Redesign log for an antibody Fv against a Vulcanisaeta matrixin

The target is a matrixin family metalloprotease from the archaeon Vulcanisaeta, possibly a single domain of the full protein. Matrixins are zinc-dependent proteases.

Target: MVFTKRLRGEQSLYHLRILKEVLHELGHSFGLDHCADPRCVMYFSNTIEDTDRKGPGYCQRCMARLRSLLR

The starting binder is an antibody Fv, a heavy-chain and a light-chain variable domain, numbered sequentially along each chain.

Starting design: VH: QVQLVQSGAELKKPGSSVKVSCKASGYSYSYSYINWVKQAPGQGLEWIGRIETYYGKTHYNQDFKDKATLTVDKSTNTAYMELSSLRSEDTAVYYCARDSLYGAEDWGQGTLVTVSS VL: DIQMTQSPSTLSASVGDRVTITCKASENIDGVLSWYQQKPGKAPKLLIYGADNLQTGVPSRFSGSGSGTDFTLTISSLQPDDFATYYCGQDLRYSLTFGQGTKVEVK

The predicted pose of the binder on its target:
Amino acid sequence: MVFTKRLRGEQSLYHLRILKEVLHELGHSFGLDHCADPRCVMYFSNTIEDTDRKGPGYCQRCMARLRSLLR
Amino acid sequence: QVQLVQSGAELKKPGSSVKVSCKASGYSYSYSYINWVKQAPGQGLEWIGRIETYYGKTHYNQDFKDKATLTVDKSTNTAYMELSSLRSEDTAVYYCARDSLYGAEDWGQGTLVTVSS
Amino acid sequence: DIQMTQSPSTLSASVGDRVTITCKASENIDGVLSWYQQKPGKAPKLLIYGADNLQTGVPSRFSGSGSGTDFTLTISSLQPDDFATYYCGQDLRYSLTFGQGTKVEVK
Repeated sequence: MVFTKRLRGEQSLYHLRILKEVLHELGHSFGLDHCADPRCVMYFSNTIEDTDRKGPGYCQRCMARLRSLLR
Repeated sequence: QVQLVQSGAELKKPGSSVKVSCKASGYSYSYSYINWVKQAPGQGLEWIGRIETYYGKTHYNQDFKDKATLTVDKSTNTAYMELSSLRSEDTAVYYCARDSLYGAEDWGQGTLVTVSS
Repeated sequence: DIQMTQSPSTLSASVGDRVTITCKASENIDGVLSWYQQKPGKAPKLLIYGADNLQTGVPSRFSGSGSGTDFTLTISSLQPDDFATYYCGQDLRYSLTFGQGTKVEVK
């Protein structure tokens, strides 16, 4: 049980990092540039720490830009 | 605290060019945008363009595409704006402004460029 | 390009007055709008970002509201330090445009 929970935790972090990278590249494919907000998924990730610090969501400005680009 | 320090005032002749610098100091994010803004005497703010500090990617106001060239030297934390083929209507104060979080948060002190014959 | 129209162009007011400045976008910009204050000979200063978020160090008498195309900057009780020119700016499509400015001057 404890060992299985630890492995799920590491897989969850791994899957979250992949999700962030997918959403980041998807944003680029729809025409978003990098964002200067370090918590935005469009933030330029130079290190794994940058990726872990940012959330898997677009900030308010990037979301508005995305909505505008998808119209 | 981020501070933007711009180069000093310039007096130029028509047809020449000028290169204005904007040096960032203090704590800063590793990735930023630097905006350039024109303010002619007694006039409002006019956006020239912006440059991101890592790859040097630019967005230009269409009206300035053939007037302004934006560059960045990340080794010195310095952004540059070059204005070419100067004319009297280019006389203005030029600001650099760091775009973080959702707006142009930190502004340089401005650089007066005067174009006269 | 997205055009920003401010009103009024000039506003005469007294200390203690409630001041309202409006900014209209030529198309829906969601909330991607900022407000700036500029005093003569000085660089602009960010007051409000994202339409209604107060920048750090800005007095609470300043507030912003609106979304879509219509935005308002309000100064609840004008102070001597608030006589200045105010600009709105939108940045929806990586192309920042400013309103023409509103000068708030002594009545």

All structures here are modelled, and every verdict on binding comes from computed interface scores, not from experiments.

In the starting model, both chains gripped the target. Heavy-chain Y31, Y54 and Y55 lay against target F44, with Y31 also reaching H34 and Y43. Heavy-chain K57 formed a salt bridge with target D33, and H59 hydrogen-bonded to the same residue. Heavy-chain D99 paired with target R61, while L101 rested on D37. On the light chain, D30 paired with target R67 and D91 with R61 and R65; L92 packed against A64, R65 and S68, and Y94 against D33 and R65. One awkward spot was heavy-chain R50, close to the like-charged R65.

Each round below was built on the current lead and compared with it.

1. Round 1 made three heavy-chain replacements: K to R at position 57, D to L at position 99 and G to H at position 103. K57 held target D33 by a salt bridge, D99 did the same with R61, and G103 made only slight contact with R61. The combination was predicted to weaken binding, so the starting design remained the current lead. The model gave no reliable placement, leaving the new contacts unknown. Losing the negative charge opposite R61 is a plausible cause, since arginine at 57 keeps its positive charge, but the three were not separated.

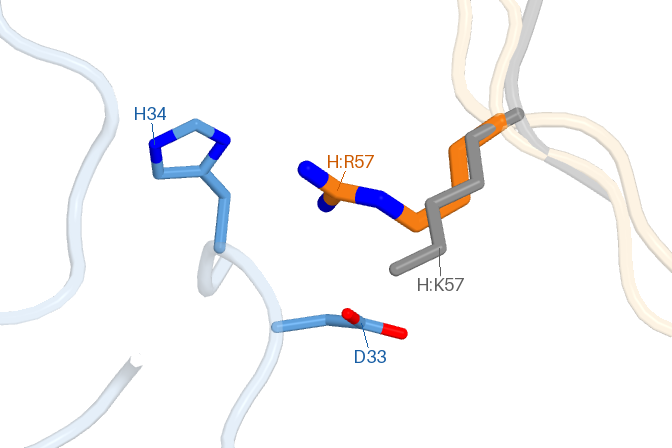
Heavy-chain K to R at position 57, laid onto the starting design's pose, with the old side chain gray, the new one orange and target D33 and H34 blue. The close-ups each come from a single predicted structure, whose polar contacts are dashed; some don't hold up in repeat predictions, and the text doesn't count them.

2. Round 2 combined heavy-chain S to R at position 30 with light-chain D to Y at position 91 and T for Y at position 94. S30 only brushed target Y43. D91 formed salt bridges with R61 and R65 plus a backbone hydrogen bond to R65, while the side chain of Y94 bonded to the backbone of D33 and packed on D33 and R65. Predicted affinity decreased sharply, and the current lead stood. Again the pose was unreliable. The likeliest loss is the acid facing two arginines, though the replacements cannot be ranked.

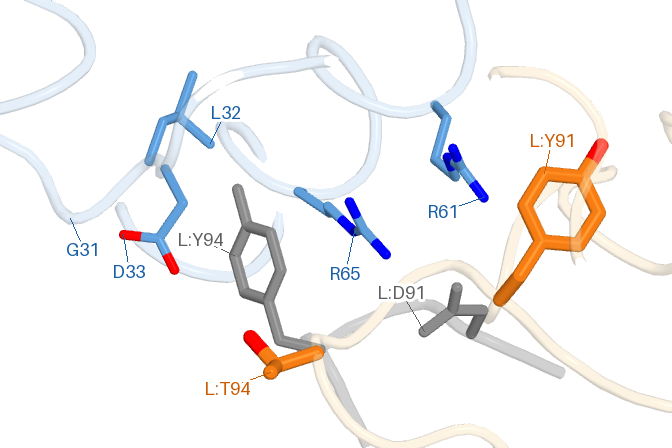
Light-chain D to Y at position 91 and Y to T at position 94, laid onto the earlier pose, near target G31, L32, D33, R61 and R65.

3. Round 3 joined heavy-chain Y to F at position 55 and S to G at position 100 with light-chain N to K at position 53. Y55 packed on target F44, S100 lightly touched A36, and N53 lightly touched Q60. Together they were predicted to be helpful, and all three were carried forward in a new current lead. F55 still packed on F44, G100 stayed a marginal contact, and K53 gained a hydrogen bond to Q60. That bond may have contributed, even though the D99 salt bridge with R61 was absent from this model. No single replacement can claim the gain.

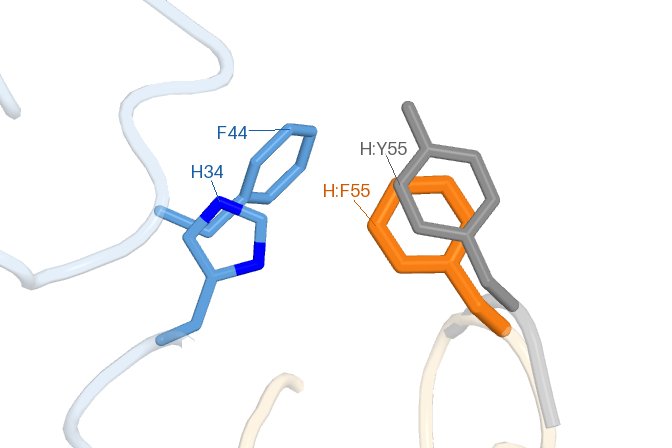
Heavy-chain Y to F at position 55, beside target H34 and F44.

4. Round 4 tested one light-chain replacement, V to E at position 32, where V32 packed on target R61. By the score it was harmless, about level with the current lead, which kept its valine. E32 packed on R61 and A64, but no salt bridge appeared. Elsewhere, heavy-chain L101 and light-chain N28 gained backbone hydrogen bonds to R61 and R71, and Y94 reached L32, while K53 lost its bond to Q60. These gains and losses may simply have offset each other.

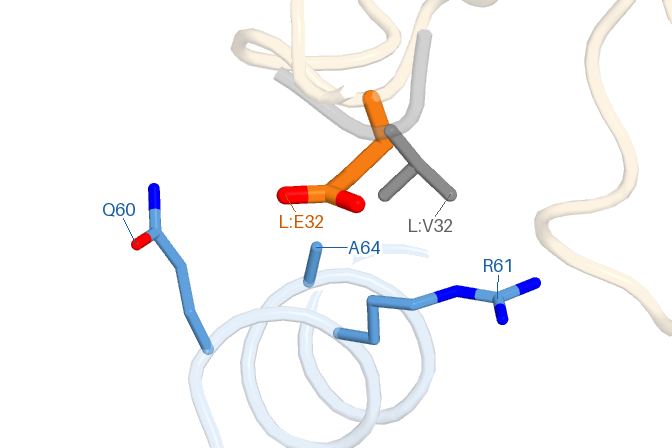
Light-chain V to E at position 32, with target Q60, R61 and A64.

5. Round 5 was also a single replacement: heavy-chain L to G at position 101. L101 had packed on target D37 and P38. The glycine version was superior by the score and became the current lead. The backbone of G101 now hydrogen-bonded to R61, the D99 salt bridge with R61 was back, and Y102 packed on D37. Removing a bulky side chain may have given this loop room to settle. Here the gain belongs to position 101 alone.

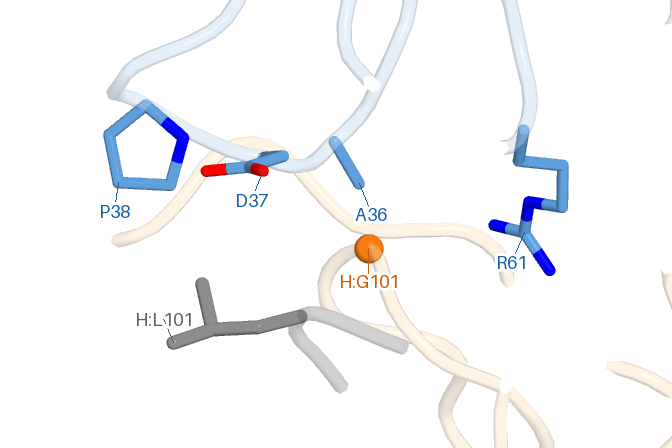
Heavy-chain L to G at position 101, near target A36, D37, P38 and R61.

6. Round 6 paired two heavy-chain replacements, H to Y at position 59 and D to W at position 99. H59 hydrogen-bonded to target D33, and D99 held R61 by a salt bridge. The pair was predicted to diminish binding, and the current lead was unchanged. Y59 kept the bond to D33, but W99 only grazed A36 and R61, and Y102 lost its packing on D37. A neutral tryptophan cannot replace the charge pairing with R61, which probably mattered more than the change at 59.

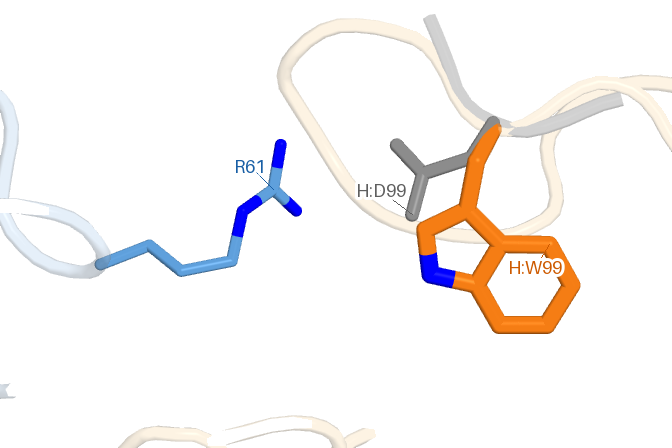
Heavy-chain D to W at position 99, facing target R61.

7. Round 7 changed heavy-chain Y to W at position 31 and D to N at position 99. Y31 packed on target H34, C35, A36, Y43 and F44; D99 made its salt bridge with R61. The result was inferior by the score, so neither was kept. W31 covered the same five residues, whereas N99 barely met A36 and R61. Asparagine is close to aspartate in size but uncharged, which suggests the charge counted. R50 did gain a salt bridge with D33, but Y102 lost D37 and light-chain G50 lost its backbone bond to Q60.

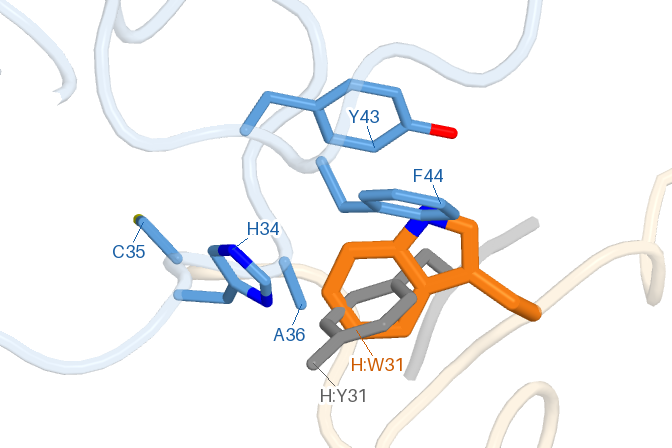
Heavy-chain Y to W at position 31, over target H34, C35, A36, Y43 and F44.

8. Round 8 put Y for G at heavy-chain position 100, S for D at light-chain position 30 and K for R at light-chain position 93. G100 touched target A36, D37 and P38 lightly, D30 packed on A64 and paired with R67, and R93 hydrogen-bonded to S68 despite nearby R71. The set was predicted to be harmful, and the current lead held. Y100 formed a backbone-to-backbone hydrogen bond with D37, but S30 kept only its packing on A64, and K93 merely brushed S68. Uncharged serine cannot pair with R67, one likely cost among several.

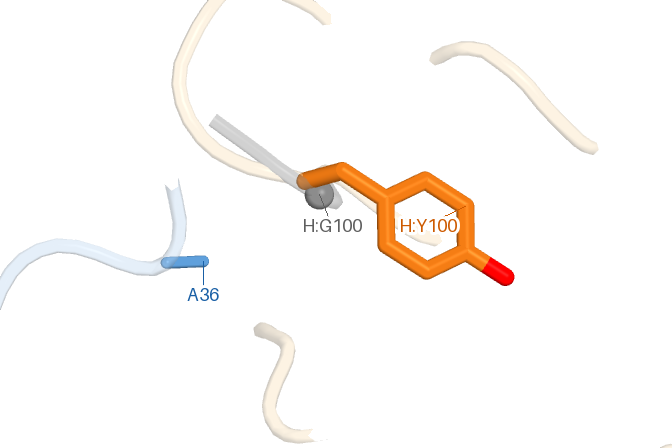
Heavy-chain G to Y at position 100, next to target A36.

9. Round 9 introduced D for G at heavy-chain position 101, N for Y at heavy-chain position 102 and N for L at light-chain position 92. G101 gave target R61 a backbone hydrogen bond, Y102 packed on D37, and L92 packed on A64, R65 and S68 with a backbone bond to R65. This was predicted to weaken binding greatly, leaving the current lead in place. No dependable pose emerged. Polar asparagine is a poor substitute for leucine against A64, but the blame remains shared.

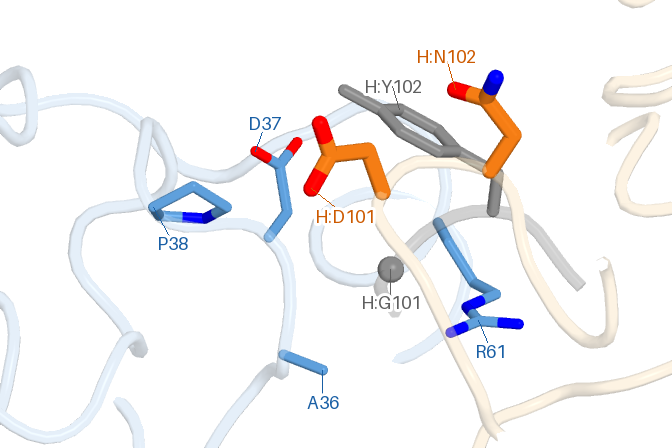
Heavy-chain G to D at position 101 and Y to N at position 102, laid onto the earlier pose, near target A36, D37, P38 and R61.

10. Round 10 made two heavy-chain replacements, Y to K at position 31 and Y to D at position 102. Y31 packed across target H34, C35, A36, Y43 and F44, and Y102 packed on D37. Predicted affinity increased, and both were carried into a new current lead. K31 packed on Y43 and F44, hydrogen-bonded to N46 and the backbone of F44, and formed a salt bridge with D50. D102 had only a faint contact with R61. The new charge pairing with D50 is the likelier source of the gain, though the two were not tested apart.

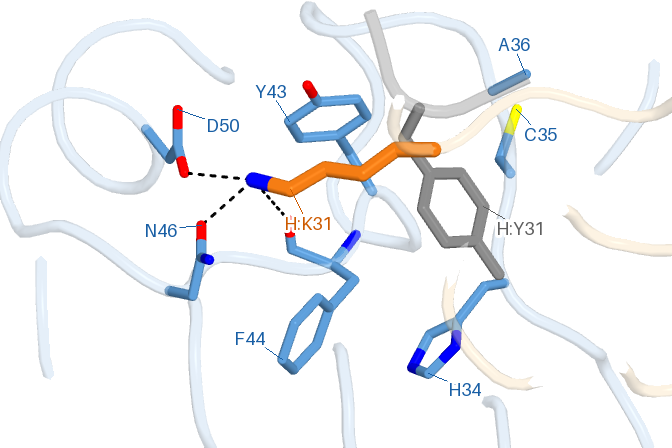
Heavy-chain Y to K at position 31, with target H34, C35, A36, Y43, F44, N46 and D50.

11. Round 11 combined heavy-chain D to Q at position 99 and G to Y at position 101 with light-chain R to G at position 93. D99 had its salt bridge with target R61, G101 its backbone bond to R61, and R93 its hydrogen bond to S68. The trio was predicted to weaken binding and was dropped. Y101 packed on A36, D37, P38 and R39, and D102 paired with R39, but Q99 made only slight contact and G93 none. The added packing apparently did not repay the lost polar contacts.

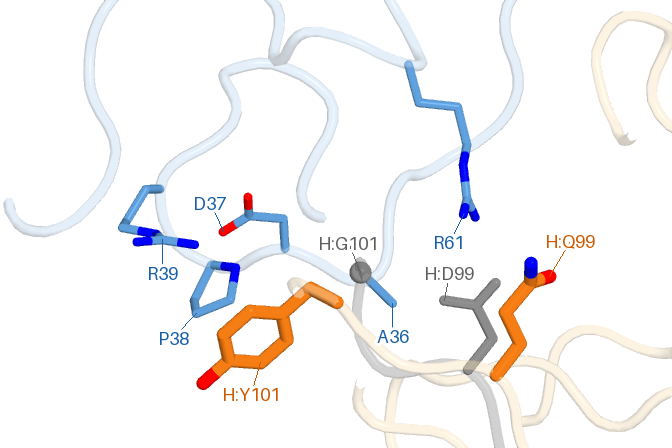
Heavy-chain G to Y at position 101 and D to Q at position 99, around target A36, D37, P38, R39 and R61.

12. Round 12 made three heavy-chain replacements: R to G at position 50, Y to L at position 54 and K to R at position 57. R50 sat near like-charged target R65, Y54 packed on F44 and hydrogen-bonded to N46, and K57 packed on and paired with D33. By the score the result was far inferior, and the current lead stayed. R57 preserved both contacts with D33, so it looks a less likely culprit. L54 still packed on F44 but, lacking a polar group, lost the bond to N46. G50 touched nothing steadily, and Y33 lost its contacts with H34.

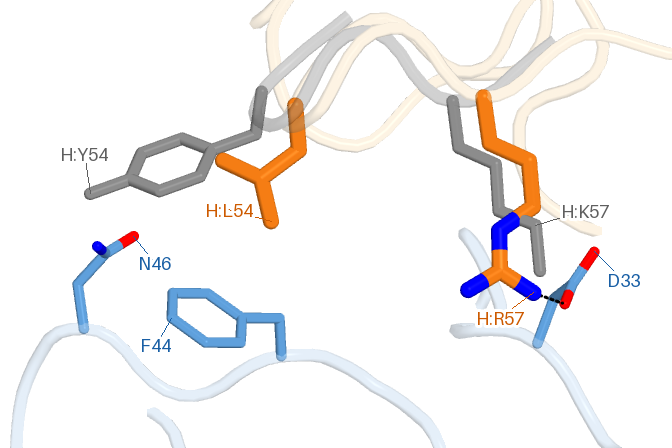
Heavy-chain Y to L at position 54 and K to R at position 57, near target D33, F44 and N46.

13. Round 13 placed A for G at heavy-chain position 100, Y for G at heavy-chain position 101 and D for G at light-chain position 50. G100 made light contacts with target A36, D37 and P38; G101 and G50 gave backbone hydrogen bonds to R61 and Q60. The set was predicted to be harmful, so the glycines stayed. D50 gained a salt bridge with R61, and Y101 packed on A36, D37 and P38. Yet K31 lost its packing on F44 and Y33 its packing on A36, perhaps because the bulk at 101 disturbed its surroundings.

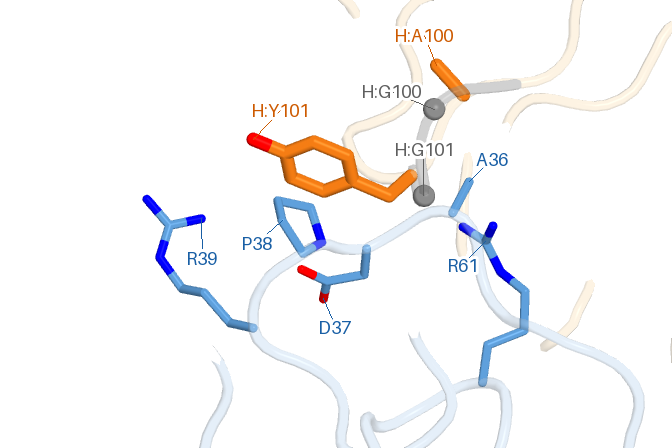
Heavy-chain G to Y at position 101 and G to A at position 100, near target A36, D37, P38, R39 and R61.

14. Round 14 paired heavy-chain Y to R at position 54 with light-chain V for L at position 92. Y54 packed on target F44 and bonded to N46; L92 packed on A64, R65 and S68 and made a backbone hydrogen bond to R65. Binding was predicted to be diminished, and the current lead survived. R54 retained both of its contacts, while V92 lost S68 and the backbone bond. Valine's smaller side chain covers less surface, a plausible but unisolated reason.

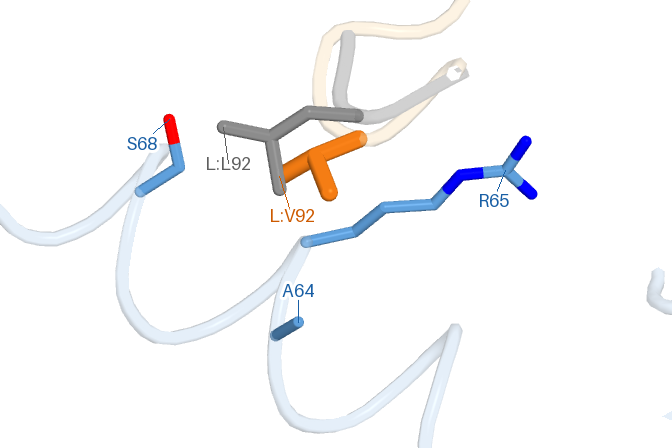
Light-chain L to V at position 92, with target A64, R65 and S68.

15. Round 15 changed only heavy-chain position 101, G to L, restoring the starting residue in the newer background. G101 offered target R61 a backbone hydrogen bond. The replacement was predicted to be harmful, and glycine was retained. L101 kept that bond and added packing on D37. The salt bridge with R61 passed from D99 to D102, and Y33 lost A36. These contacts do not fully explain the drop, though the larger side chain may fit this loop poorly.

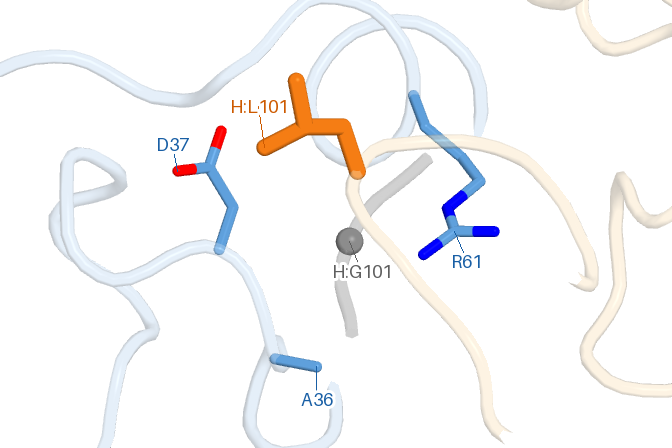
Heavy-chain G to L at position 101, near target A36, D37 and R61.

16. Round 16 made two light-chain replacements, D to E at position 91 and L to Y at position 92. D91 paired with target R61 and R65 and made a backbone bond to R65; L92 packed on A64, R65 and S68, with its own backbone bond to R65. The pair was inferior by the score and was not adopted. E91 kept R61 and the backbone bond but lost the salt bridge with R65. Y92 packed on A64 and S68 and hydrogen-bonded to R71, but let go of R65. Both new side chains are larger, which may have upset a close fit.

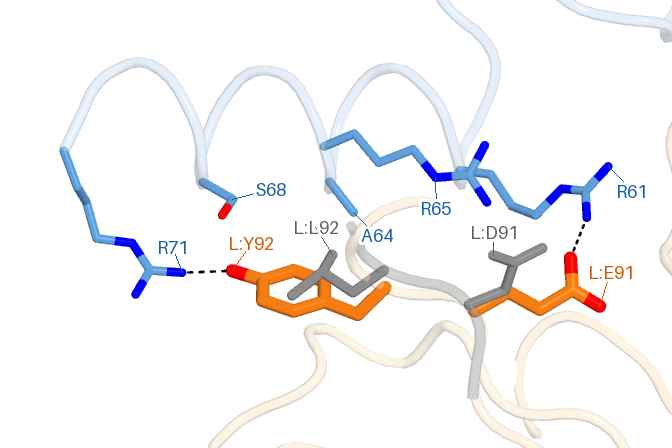
Light-chain L to Y at position 92 and D to E at position 91, near target R61, A64, R65, S68 and R71.

17. Round 17 joined heavy-chain K to H at position 57 with light-chain V to W at position 32 and Y to K at position 94. K57 packed on and paired with target D33, V32 packed on R61, and Y94 packed on D33 and R65 while its side chain bonded to the backbone of D33. The combination was predicted to weaken binding severely, so the current lead did not change. The pose was too uncertain to read. Lysine at 94 would bring positive charge towards R65, a likely penalty, but its share is unknown.

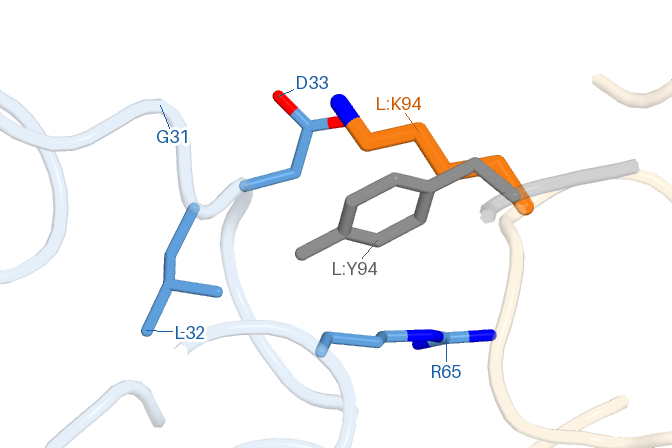
Light-chain Y to K at position 94, laid onto the earlier pose, near target G31, L32, D33 and R65.

The best design overall was the one from round 10. It carries heavy-chain K31, F55, G100, G101 and D102 and light-chain K53, and was predicted to bind far more strongly than the starting design.

Final design: VH: QVQLVQSGAELKKPGSSVKVSCKASGYSYSKSYINWVKQAPGQGLEWIGRIETYFGKTHYNQDFKDKATLTVDKSTNTAYMELSSLRSEDTAVYYCARDGGDGAEDWGQGTLVTVSS VL: DIQMTQSPSTLSASVGDRVTITCKASENIDGVLSWYQQKPGKAPKLLIYGADKLQTGVPSRFSGSGSGTDFTLTISSLQPDDFATYYCGQDLRYSLTFGQGTKVEVK

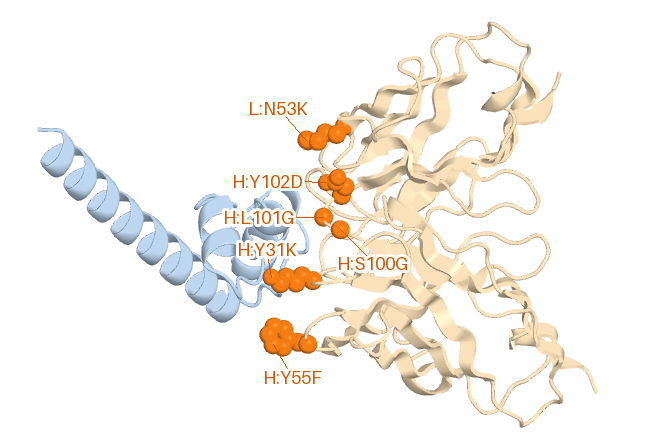
The whole final complex, with the target pale blue, the binder pale orange and the side chains that differ from the start shown as orange spheres.

What this target wants from a binder

The predictions favor a binder that answers the target's charges while keeping its loops compact. The clearest lesson is heavy-chain position 101: glycine beat leucine in both single-replacement tests, and larger residues there also lost in combinations. Glycine at 100 belongs to the best design, but its own effect was never isolated.

Acids suit the arginine-rich face. Heavy-chain D99 pairs with target R61, and L, W, N and Q all appeared in losing combinations. Light-chain D91 faces R61 and R65, where even glutamate lost alongside another change, and D30 pairs with R67. At the other edge, positive side chains suit heavy-chain position 57, opposite D33, and position 31, where lysine can reach D50 and N46.

Packing matters too. The predictions favor an aromatic residue at heavy-chain position 55 against F44, tyrosine at 54 for F44 and N46, leucine at light-chain position 92 over A64, R65 and S68, and tyrosine at 94 beside D33 and R65. Light-chain position 32 is more tolerant, since valine and glutamate scored alike. The things to avoid are bulk at heavy-chain position 101, loss of the acids facing the arginines, and extra positive charge near R65. Except at heavy-chain position 101 and the V to E test at light-chain position 32, this advice rests on combined replacements and should be held loosely.